User: The target is a DUF1033 family protein from Thermoactinomycetaceae, and the binder is a 78-residue minibinder. How does the starting design sit on the target before any mutation is tried?
Target sequence: MTARFENGMAQWEHDVDNIHWKSILHEIDEALADNLAAEIGFSSFERLEQASELVAGEYYICHLSDGRWAWWNVETYVAEDPLFFQSKTELIQYIEQFLRLDSNQLKRLDEGLGQAVQMKCCLYCEYEYDPQDADHWDIEQEQPAYCSTACATSSVLEEMKDGL
Starting binder sequence: SMSRKEAIARTFPERLEGAIARKARPQISDLRKAYDEDDRDGIARAAREAREVLIKGGYGERLISLLDRLIAIHDANR

The two are predicted to dock like this:
């Protein structure tokens, strides 16, 4: 019994270590997800996820500022790179073949992709951003070139410092 | 103007780090397997291997510091 309690104390220390290791492994997953987001053009995985639409399973699409369509899956990121398509047509052809879609599914996919918001690229920080995002203001509504007032201000201050 | 890929690479070097991190993912996968199997020596071994791949590739600090924390926990226990 005493030896069992000592083993139980060792088990308790083992359980504490597992909590620390689990926390660190979670941070590693977050770092990898943020690296995926950066490869696509976003400042964080949260931003990438918010800008993306679920197609099937864990596969998402995002319409980027340069006109490309990203196809990504964070669960397969170890084995599969994100894919980039130059047009909606190319993306649809890929998805049709990959998922073996029938004609009704293709029509629904085409309509869904037609509704996807195209991102913009901030002229200062160069991250992708949703031009319809309420957190990004549109003081320059005719040309929303910056993702935020902070980036717009930073850009102006830099130009004044350089003397135009 | 330069391509989107070139602009991204010049402004956000972390995108190059993503490609480097992908090279270490087999070792990170081994690390997770060792954790699931309760193989503490395996965790430390996989963490050191992943760290070496990341350093060789020129990866920044984020993943390396996390791997170092795993190794430190193991080394503190012997």

Model: Everything here, from the structures to the verdicts on binding, comes out of computation; none of it has been measured at the bench. In the model, the binder is three helices lying mostly against the target's helical stretch from H14 to E39, with the loop around target Y77 to D81 and the segment around target C125 to Y127 at one side.

Binder helix 1 supplies F12, R22, R25, I28, L31, R32 and Y35. F12 rests on target C125 and Y127, R22 forms salt bridges with target E39 and D81, and R32 pairs with target D29. On helix 2, binder R40 pairs with target D17 and I43 touches target W21. On helix 3, binder L63, L66, L70 and I73 cover a greasy strip running from target A31 to W21, while R62 and R69 pair with target D34 and E27. The pattern is oily contacts in the middle and arginines facing acids around them.

User: The first trial is L70I, on binder helix 3, where L70 touches target W21 and I24. It swaps one oily side chain for another of the same size. What happens?

Model: It ranks worse, so the starting design remains the running best. I70 still touches target W21 and I24, just as L70 did, so the contacts don't explain the drop. Isoleucine branches closer to the backbone than leucine, and a slightly poorer fit is possible, but that is only an inference.

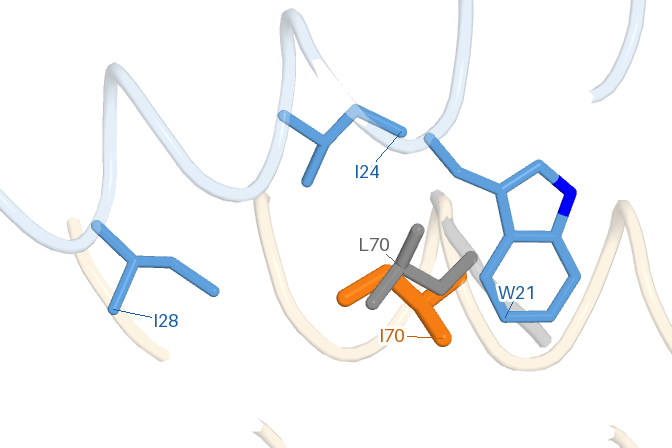
L70I on the binder, with the old side chain in gray, the new one in orange, and the target's W21, I24 and I28 in blue. The close-ups each come from a single predicted structure, whose polar contacts are dashed; a bond that most other predictions lack is treated as absent in the text.

User: Next is Y35F, near the end of binder helix 1. Y35 lies against target L25, and the mutation removes only its hydroxyl. How does that rank?

Model: About the same, so Y35F is not carried forward. The ring now reaches target W21 and K22 as well as L25, yet the modelled interaction is essentially unchanged. Tyrosine's hydroxyl made no listed hydrogen bond to the target, which probably explains why losing it costs little.

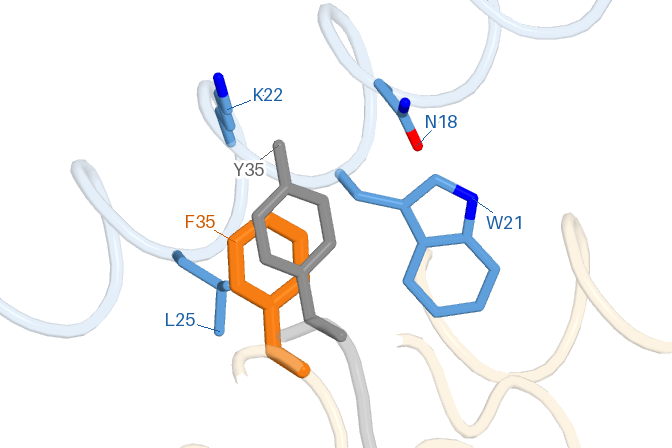
Y35F on the binder, beside the target's N18, W21, K22 and L25.

User: Then R62Y, on binder helix 3. R62 touches target A31 and forms a salt bridge with target D34; tyrosine offers an aromatic ring instead of a positive charge. Is that a fair trade?

Model: The trade is predicted to weaken binding by a large margin, and R62 stays. The model can't place Y62 against the target with any confidence, so its new contacts can't be read. What is clear is that tyrosine has no positive charge to offer target D34, a likely part of the loss.

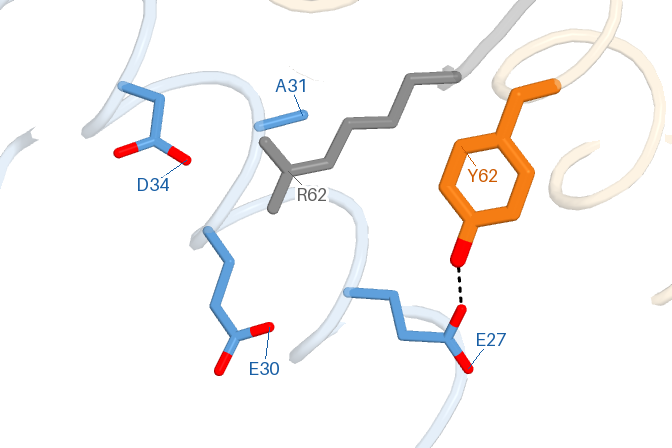
R62Y on the binder, with the target's E27, E30, A31 and D34.

User: The following trial pairs Y35F with I43V. Binder position 43 is on helix 2, where I43 touches target W21, and valine is slightly smaller. What do the two do together?

Model: The modelled interface improves, and both mutations are carried forward into a new running best. F35 touches target W21, K22 and L25, and V43 keeps I43's contact with W21. Elsewhere, the backbone of binder L70 gains a hydrogen bond to target W21 and binder I73 reaches target D17, while binder R40 loses its hydrogen bond to target H14.

Y35F alone made no real difference, so the gain depends on I43V being present. Whether I43V would manage it alone is unknown, and the pair shares the credit. One inference is that trimming a little bulk lets the binder settle more closely around W21.

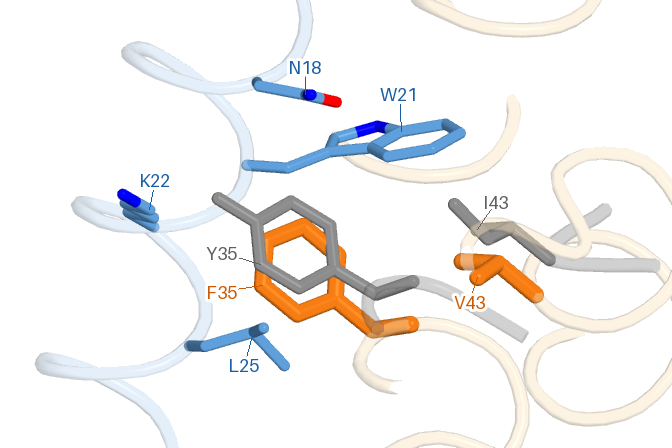
Y35F and I43V on the binder, with the target's N18, W21, K22 and L25.

User: On that design, R62P puts proline where binder R62 meets target A31 and D34. Where does it land?

Model: It ranks worse, and R62 is kept. P62 still touches target A31, but the salt bridge with target D34 is gone. Two contacts further along helix 3 also vanish: the L70 backbone hydrogen bond to target W21 and I73's contact with target D17. As with tyrosine, the simplest inference is that an uncharged side chain leaves D34 unanswered.

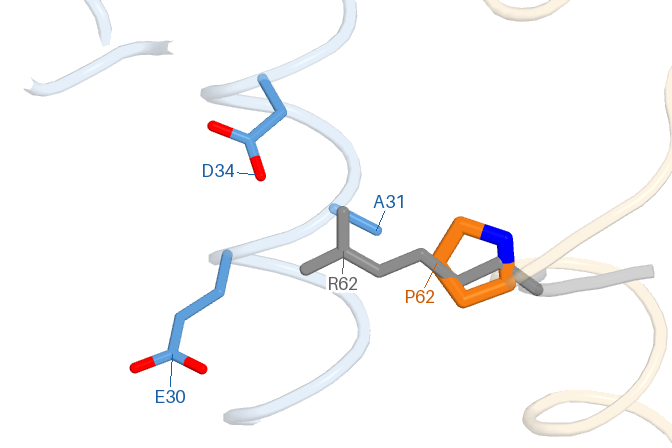
R62P on the binder, with the target's E30, A31 and D34.

User: L70I comes up again, now with F35 and V43 in place. Binder L70 touches target W21 and I24, and its backbone hydrogen-bonds to W21. Does the new background matter?

Model: It does: this time L70I is computed to be favorable, and it joins the running best. I70 keeps every contact L70 had. Away from the mutation, binder T11 gains a contact with target E126 and L31 one with target L25, while binder R15 loses its contacts with target E126 and Y127.

The same swap was unfavorable in the starting design, so isoleucine isn't better here in general. The likely reading is that its shape suits the surroundings only once F35 and V43 are there.

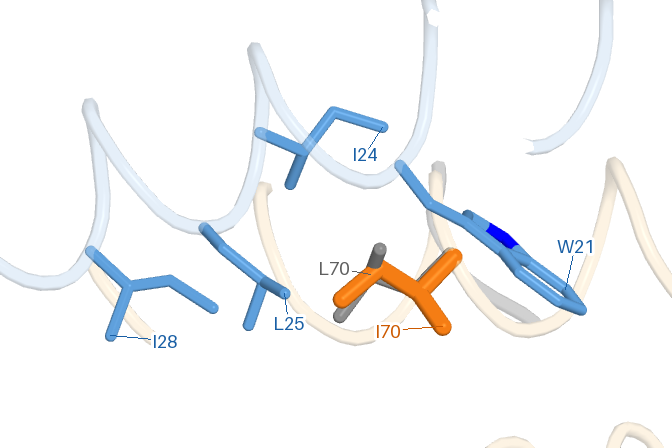
L70I on the binder in its new background, with the target's W21, I24, L25 and I28.

User: Now E17L and R40Q together. Binder E17, on helix 1, has only a marginal contact with target N35. Binder R40, on helix 2, forms a salt bridge with target D17, a hydrogen bond to target N18, and contacts with target H14 and W21. What comes of the pair?

Model: The modelled interface deteriorates badly, and neither mutation is kept. Neither L17 nor Q40 is placed confidently, so what replaces the old contacts is unclear. Glutamine is polar but uncharged and can't form the salt bridge with target D17, which may account for much of the loss. The trial doesn't separate the two mutations, though.

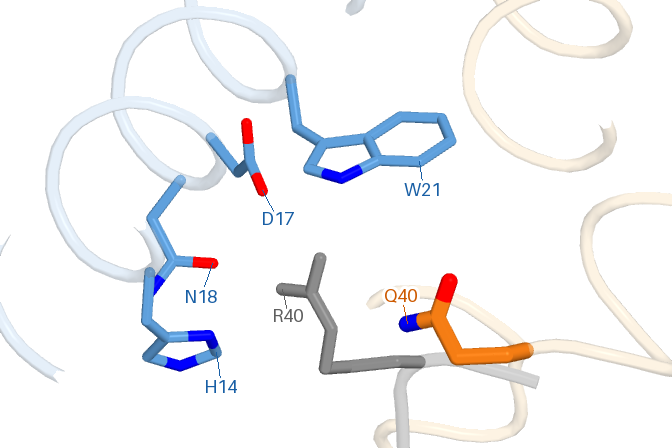
R40Q on the binder, with the target's H14, D17, N18 and W21.

User: R22E and Y59E are tried together. Binder R22, on helix 1, forms salt bridges with target E39 and D81; binder Y59, in the loop before helix 3, hydrogen-bonds to target N35. How do two glutamates fare?

Model: Together they rank worse, and both are dropped. Neither glutamate holds a lasting contact with the target, and the whole binder shifts in the model. F12 gains a contact with target Y127 while T11 loses target E126. At position 22 a negative charge now faces target E39 and D81, so repulsion is a reasonable inference, but the share owed to Y59E is unknown.

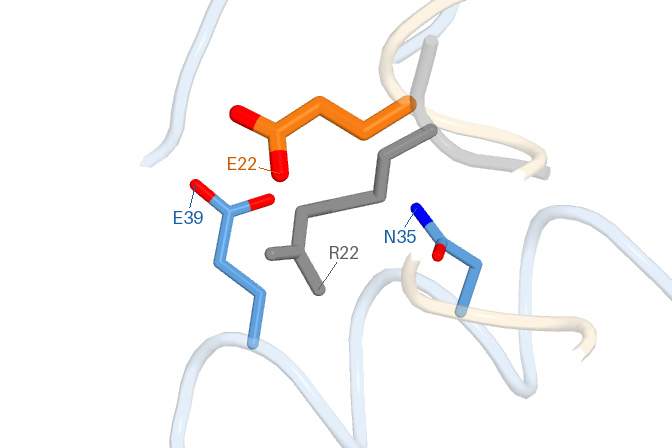
R22E, with the old binder laid onto the new pose, and the target's N35 and E39.

User: Next, R4Q with R40K. Binder R4, near the start of helix 1, has no lasting contact with the target. R40K keeps the positive charge opposite target D17 but changes the shape of the group carrying it. What is the result?

Model: A much weaker modelled interaction, so both arginines stay. Q4, like R4, finds no stable partner. K40 keeps a hydrogen bond to target N18 and a contact with target W21 but loses H14 and the salt bridge with D17. Binder L31, F35 and D38 also each lose a contact, with target L25, N18 and H14 in turn. The lost pairing with D17 points to position 40, but two mutations came together.

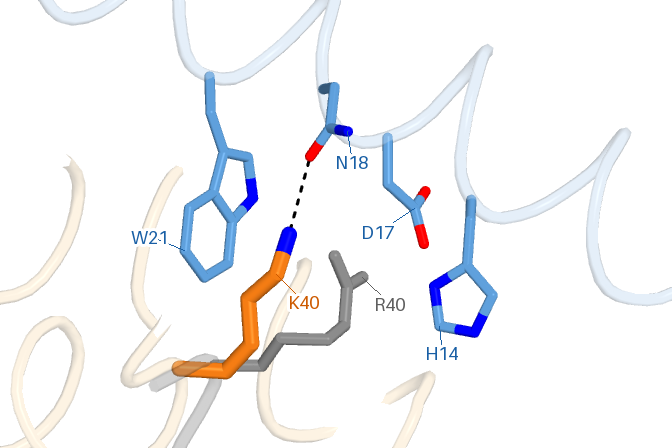
R40K on the binder, from the trial with R4Q, with the target's H14, D17, N18 and W21.

User: What about R40K by itself, with binder R4 left alone?

Model: Alone, it still ranks far worse, so R40K is enough to cause a large loss. K40 keeps only its contact with target W21. Binder T11 loses target E126, and I70 and H74 each lose a contact with W21. Since lysine is also positive, charge alone isn't sufficient here; arginine's broader charged group is probably better at serving several neighbors at once.

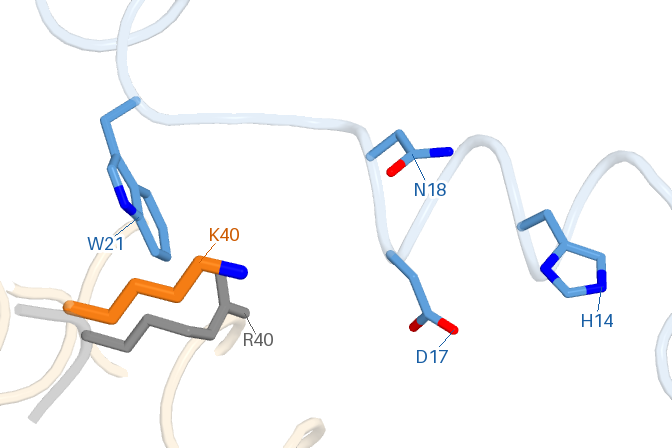
R40K alone on the binder, with the target's H14, D17, N18 and W21.

User: E14D and L63F come as a pair. Binder E14, on helix 1, hydrogen-bonds to target Y127, and aspartate is one carbon shorter. Binder L63, on helix 3, lies over target I28 and A31, and phenylalanine is bulkier. How do they do?

Model: They are predicted to weaken binding severely, and neither is carried forward. The model places neither new side chain with confidence. A larger ring at 63 may crowd the surface around target I28 and A31, but the trial can't say whether that or the shorter acid at 14 matters more.

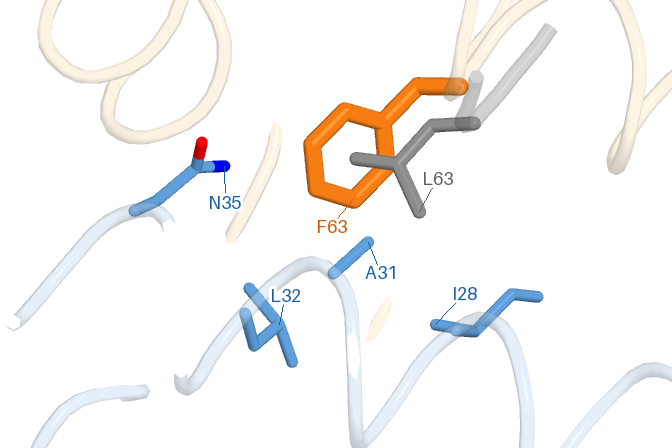
L63F on the binder, with the target's I28, A31, L32 and N35.

User: Y59T replaces the loop tyrosine that hydrogen-bonds to target N35 with a much smaller polar residue. What does that change?

Model: Almost nothing in the ranking, so Y59 simply stays. T59 makes no stable contact with the target, and binder T11 loses target E126 as well. The likely inference is that the hydrogen bond to target N35 adds little to the modelled interaction.

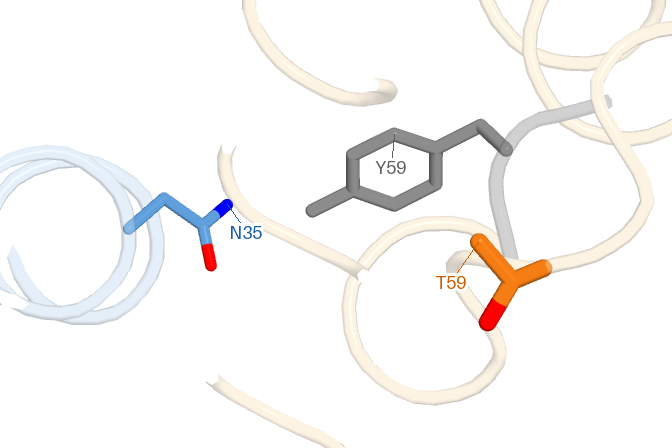
Y59T on the binder, with the target's N35.

User: R32D and R62I arrive together. Binder R32, on helix 1, forms a salt bridge with target D29, and binder R62 forms one with target D34. Both mutations remove a positive charge. What follows?

Model: The modelled interaction gets weaker, and both arginines are retained. The binder takes up a different pose. D32 finds new partners, with a salt bridge to target K22, a hydrogen bond to target W21 and a contact with L25, while I62 has no lasting contact. The new pairing evidently doesn't make up for two lost arginines facing acids, though the trial doesn't say which loss weighs more.

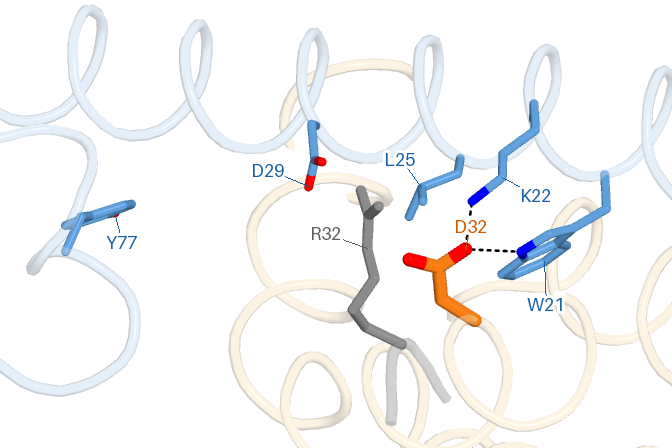
R32D on the binder, with the target's W21, K22, L25, D29 and Y77.

User: F35N puts a small polar side chain where binder F35 touches target N18, W21, K22 and L25. Does the site accept it?

Model: Poorly: the mutation is computed to be strongly unfavorable, and F35 stays. N35 on the binder touches only target L25, and the pose shifts. Binder F12, S29 and I70 pick up contacts with target Y127, V78 and L25, but T11, R22 and L31 lose contacts with target E126, D81 and L25. A polar, non-aromatic group is probably a poor match for the oily faces of target W21 and L25.

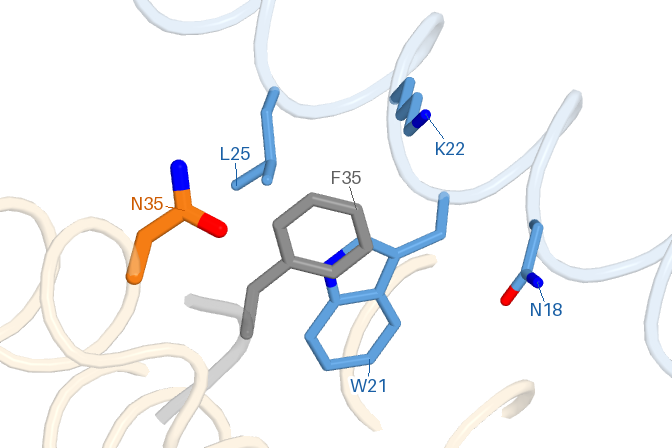
F35N on the binder, with the target's N18, W21, K22 and L25.

User: P13A is on binder helix 1, at a position that touches nothing on the target. Can it matter?

Model: It ranks better and becomes part of the running best. A13 touches nothing either, so any effect must be indirect. Near the start of the chain, the backbones of binder M2 and R4 gain hydrogen bonds to target Y124, and R4's side chain gains one to the backbone of target L123. Binder T11 loses target E126, and D38 loses its hydrogen bond to target H14. Proline fits poorly inside most helices and alanine fits well, so a better-settled helix is plausible, but the contacts don't prove it.

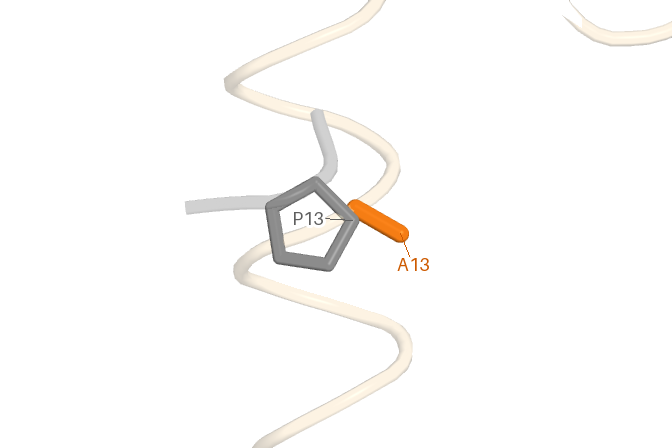
P13A on the binder, where no target residue is close enough to be drawn.

User: R40D reverses the charge at binder position 40, opposite target D17. How does it compare with the running best?

Model: Worse, so R40 remains. D40 makes no lasting contact with the target, and the arginine's links to target H14, D17, N18 and W21 all go. Binder I8 gains target C125, but I70, I73 and N77 lose contacts with target W21, D17 and M9. Two negative charges near each other would be expected to repel.

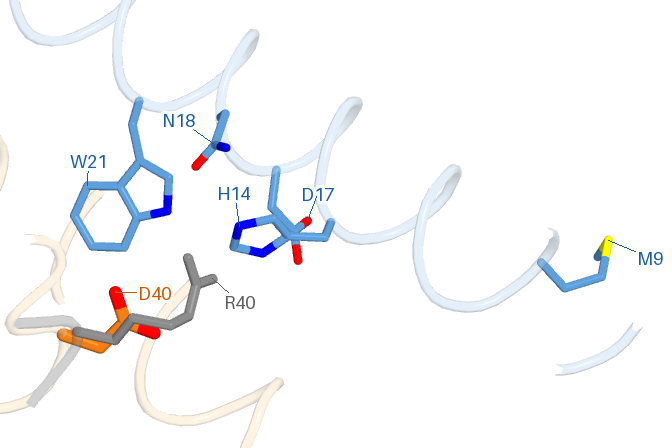
R40D on the binder, with the target's M9, H14, D17, N18 and W21.

User: F35W keeps an aromatic, oily side chain at binder position 35 but makes it larger. Does the extra size help?

Model: No, the modelled interface deteriorates, and F35 is kept. W35 touches the same four target residues, N18, W21, K22 and L25. The losses are among its neighbors: binder R25 drops a hydrogen bond to the backbone of target E80, L31 loses target L25, and R40 loses target H14. The extra bulk may push these slightly out of place.

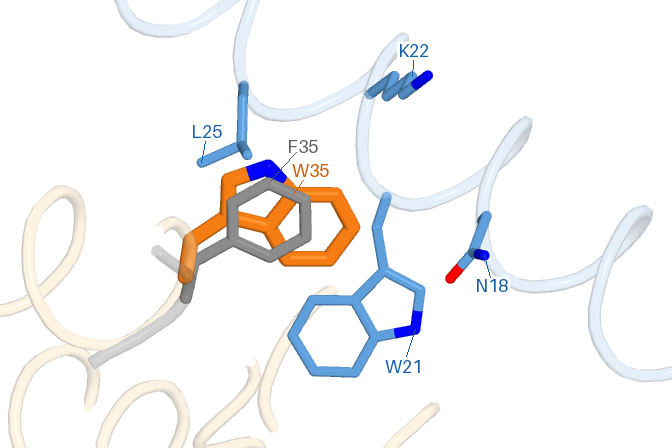
F35W on the binder, with the target's N18, W21, K22 and L25.

User: E14Q and R32K are tried together. E14Q removes a negative charge where binder E14 hydrogen-bonds to target Y127; R32K keeps the positive charge facing target D29. Where do they leave the design?

Model: About level with the running best, so neither is adopted. Q14 still hydrogen-bonds to target Y127, and K32 still pairs with target D29, though it gives up R32's contacts with target L25 and Y77. Keeping both polar links probably explains why so little changes.

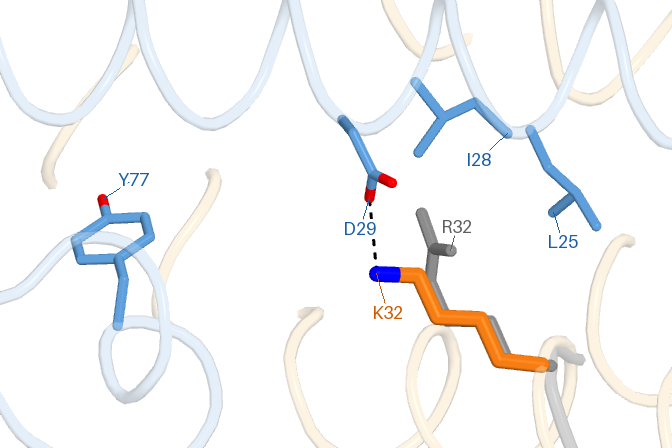
R32K on the binder, with the target's L25, I28, D29 and Y77.

User: Which design is the overall best, and what does this target want from a binder?

Model: The overall best is the design from the P13A trial, which carries Y35F, I43V, L70I and P13A and ranks far better than the start.
Best binder sequence: SMSRKEAIARTFAERLEGAIARKARPQISDLRKAFDEDDRDGVARAAREAREVLIKGGYGERLISLLDRIIAIHDANR

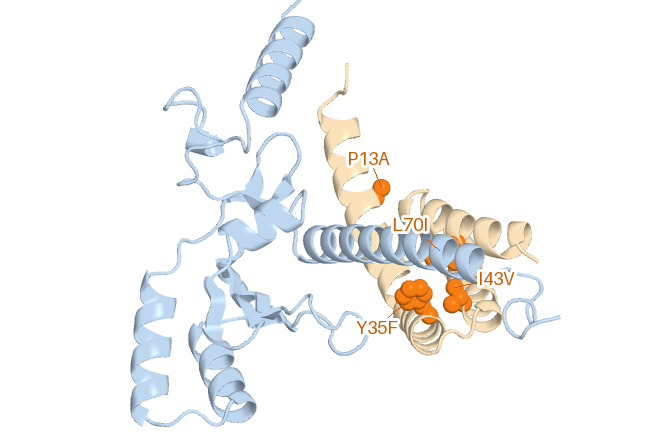
The whole final complex, with the target in pale blue, the binder in pale orange, and the side chains that differ from the start as orange spheres.

The predictions favor arginines facing the target's acids. Binder R40, which meets target D17, is the clearest case: lysine alone ranks far worse, aspartate ranks worse, and glutamine fails badly in company with E17L. Binder R62, opposite target D34, also looks important, since tyrosine and proline each lose ground alone. R22, near target E39 and D81, probably belongs in this group, but it was changed only alongside Y59. Position 32 seems looser, as lysine is tolerated there in a pair.

Around target W21, I24, L25, I28 and A31, the predictions favor oily side chains of the right size. At binder position 35, phenylalanine suits the site, tryptophan is too much and asparagine far too polar; tyrosine ranked level with phenylalanine in the starting design. V43 helps alongside F35, and I70 helps only in that setting. L63 is best left alone, with the caveat that L63F was tried only with E14D.

Residues away from the contact surface count too, as P13A suggests, while a visible hydrogen bond, like the one from binder Y59, may add little. What to avoid is removing or reversing the charge at positions 40 and 62, putting polar groups against target W21 and L25, and assuming that a swap which fails in one background will fail in the next.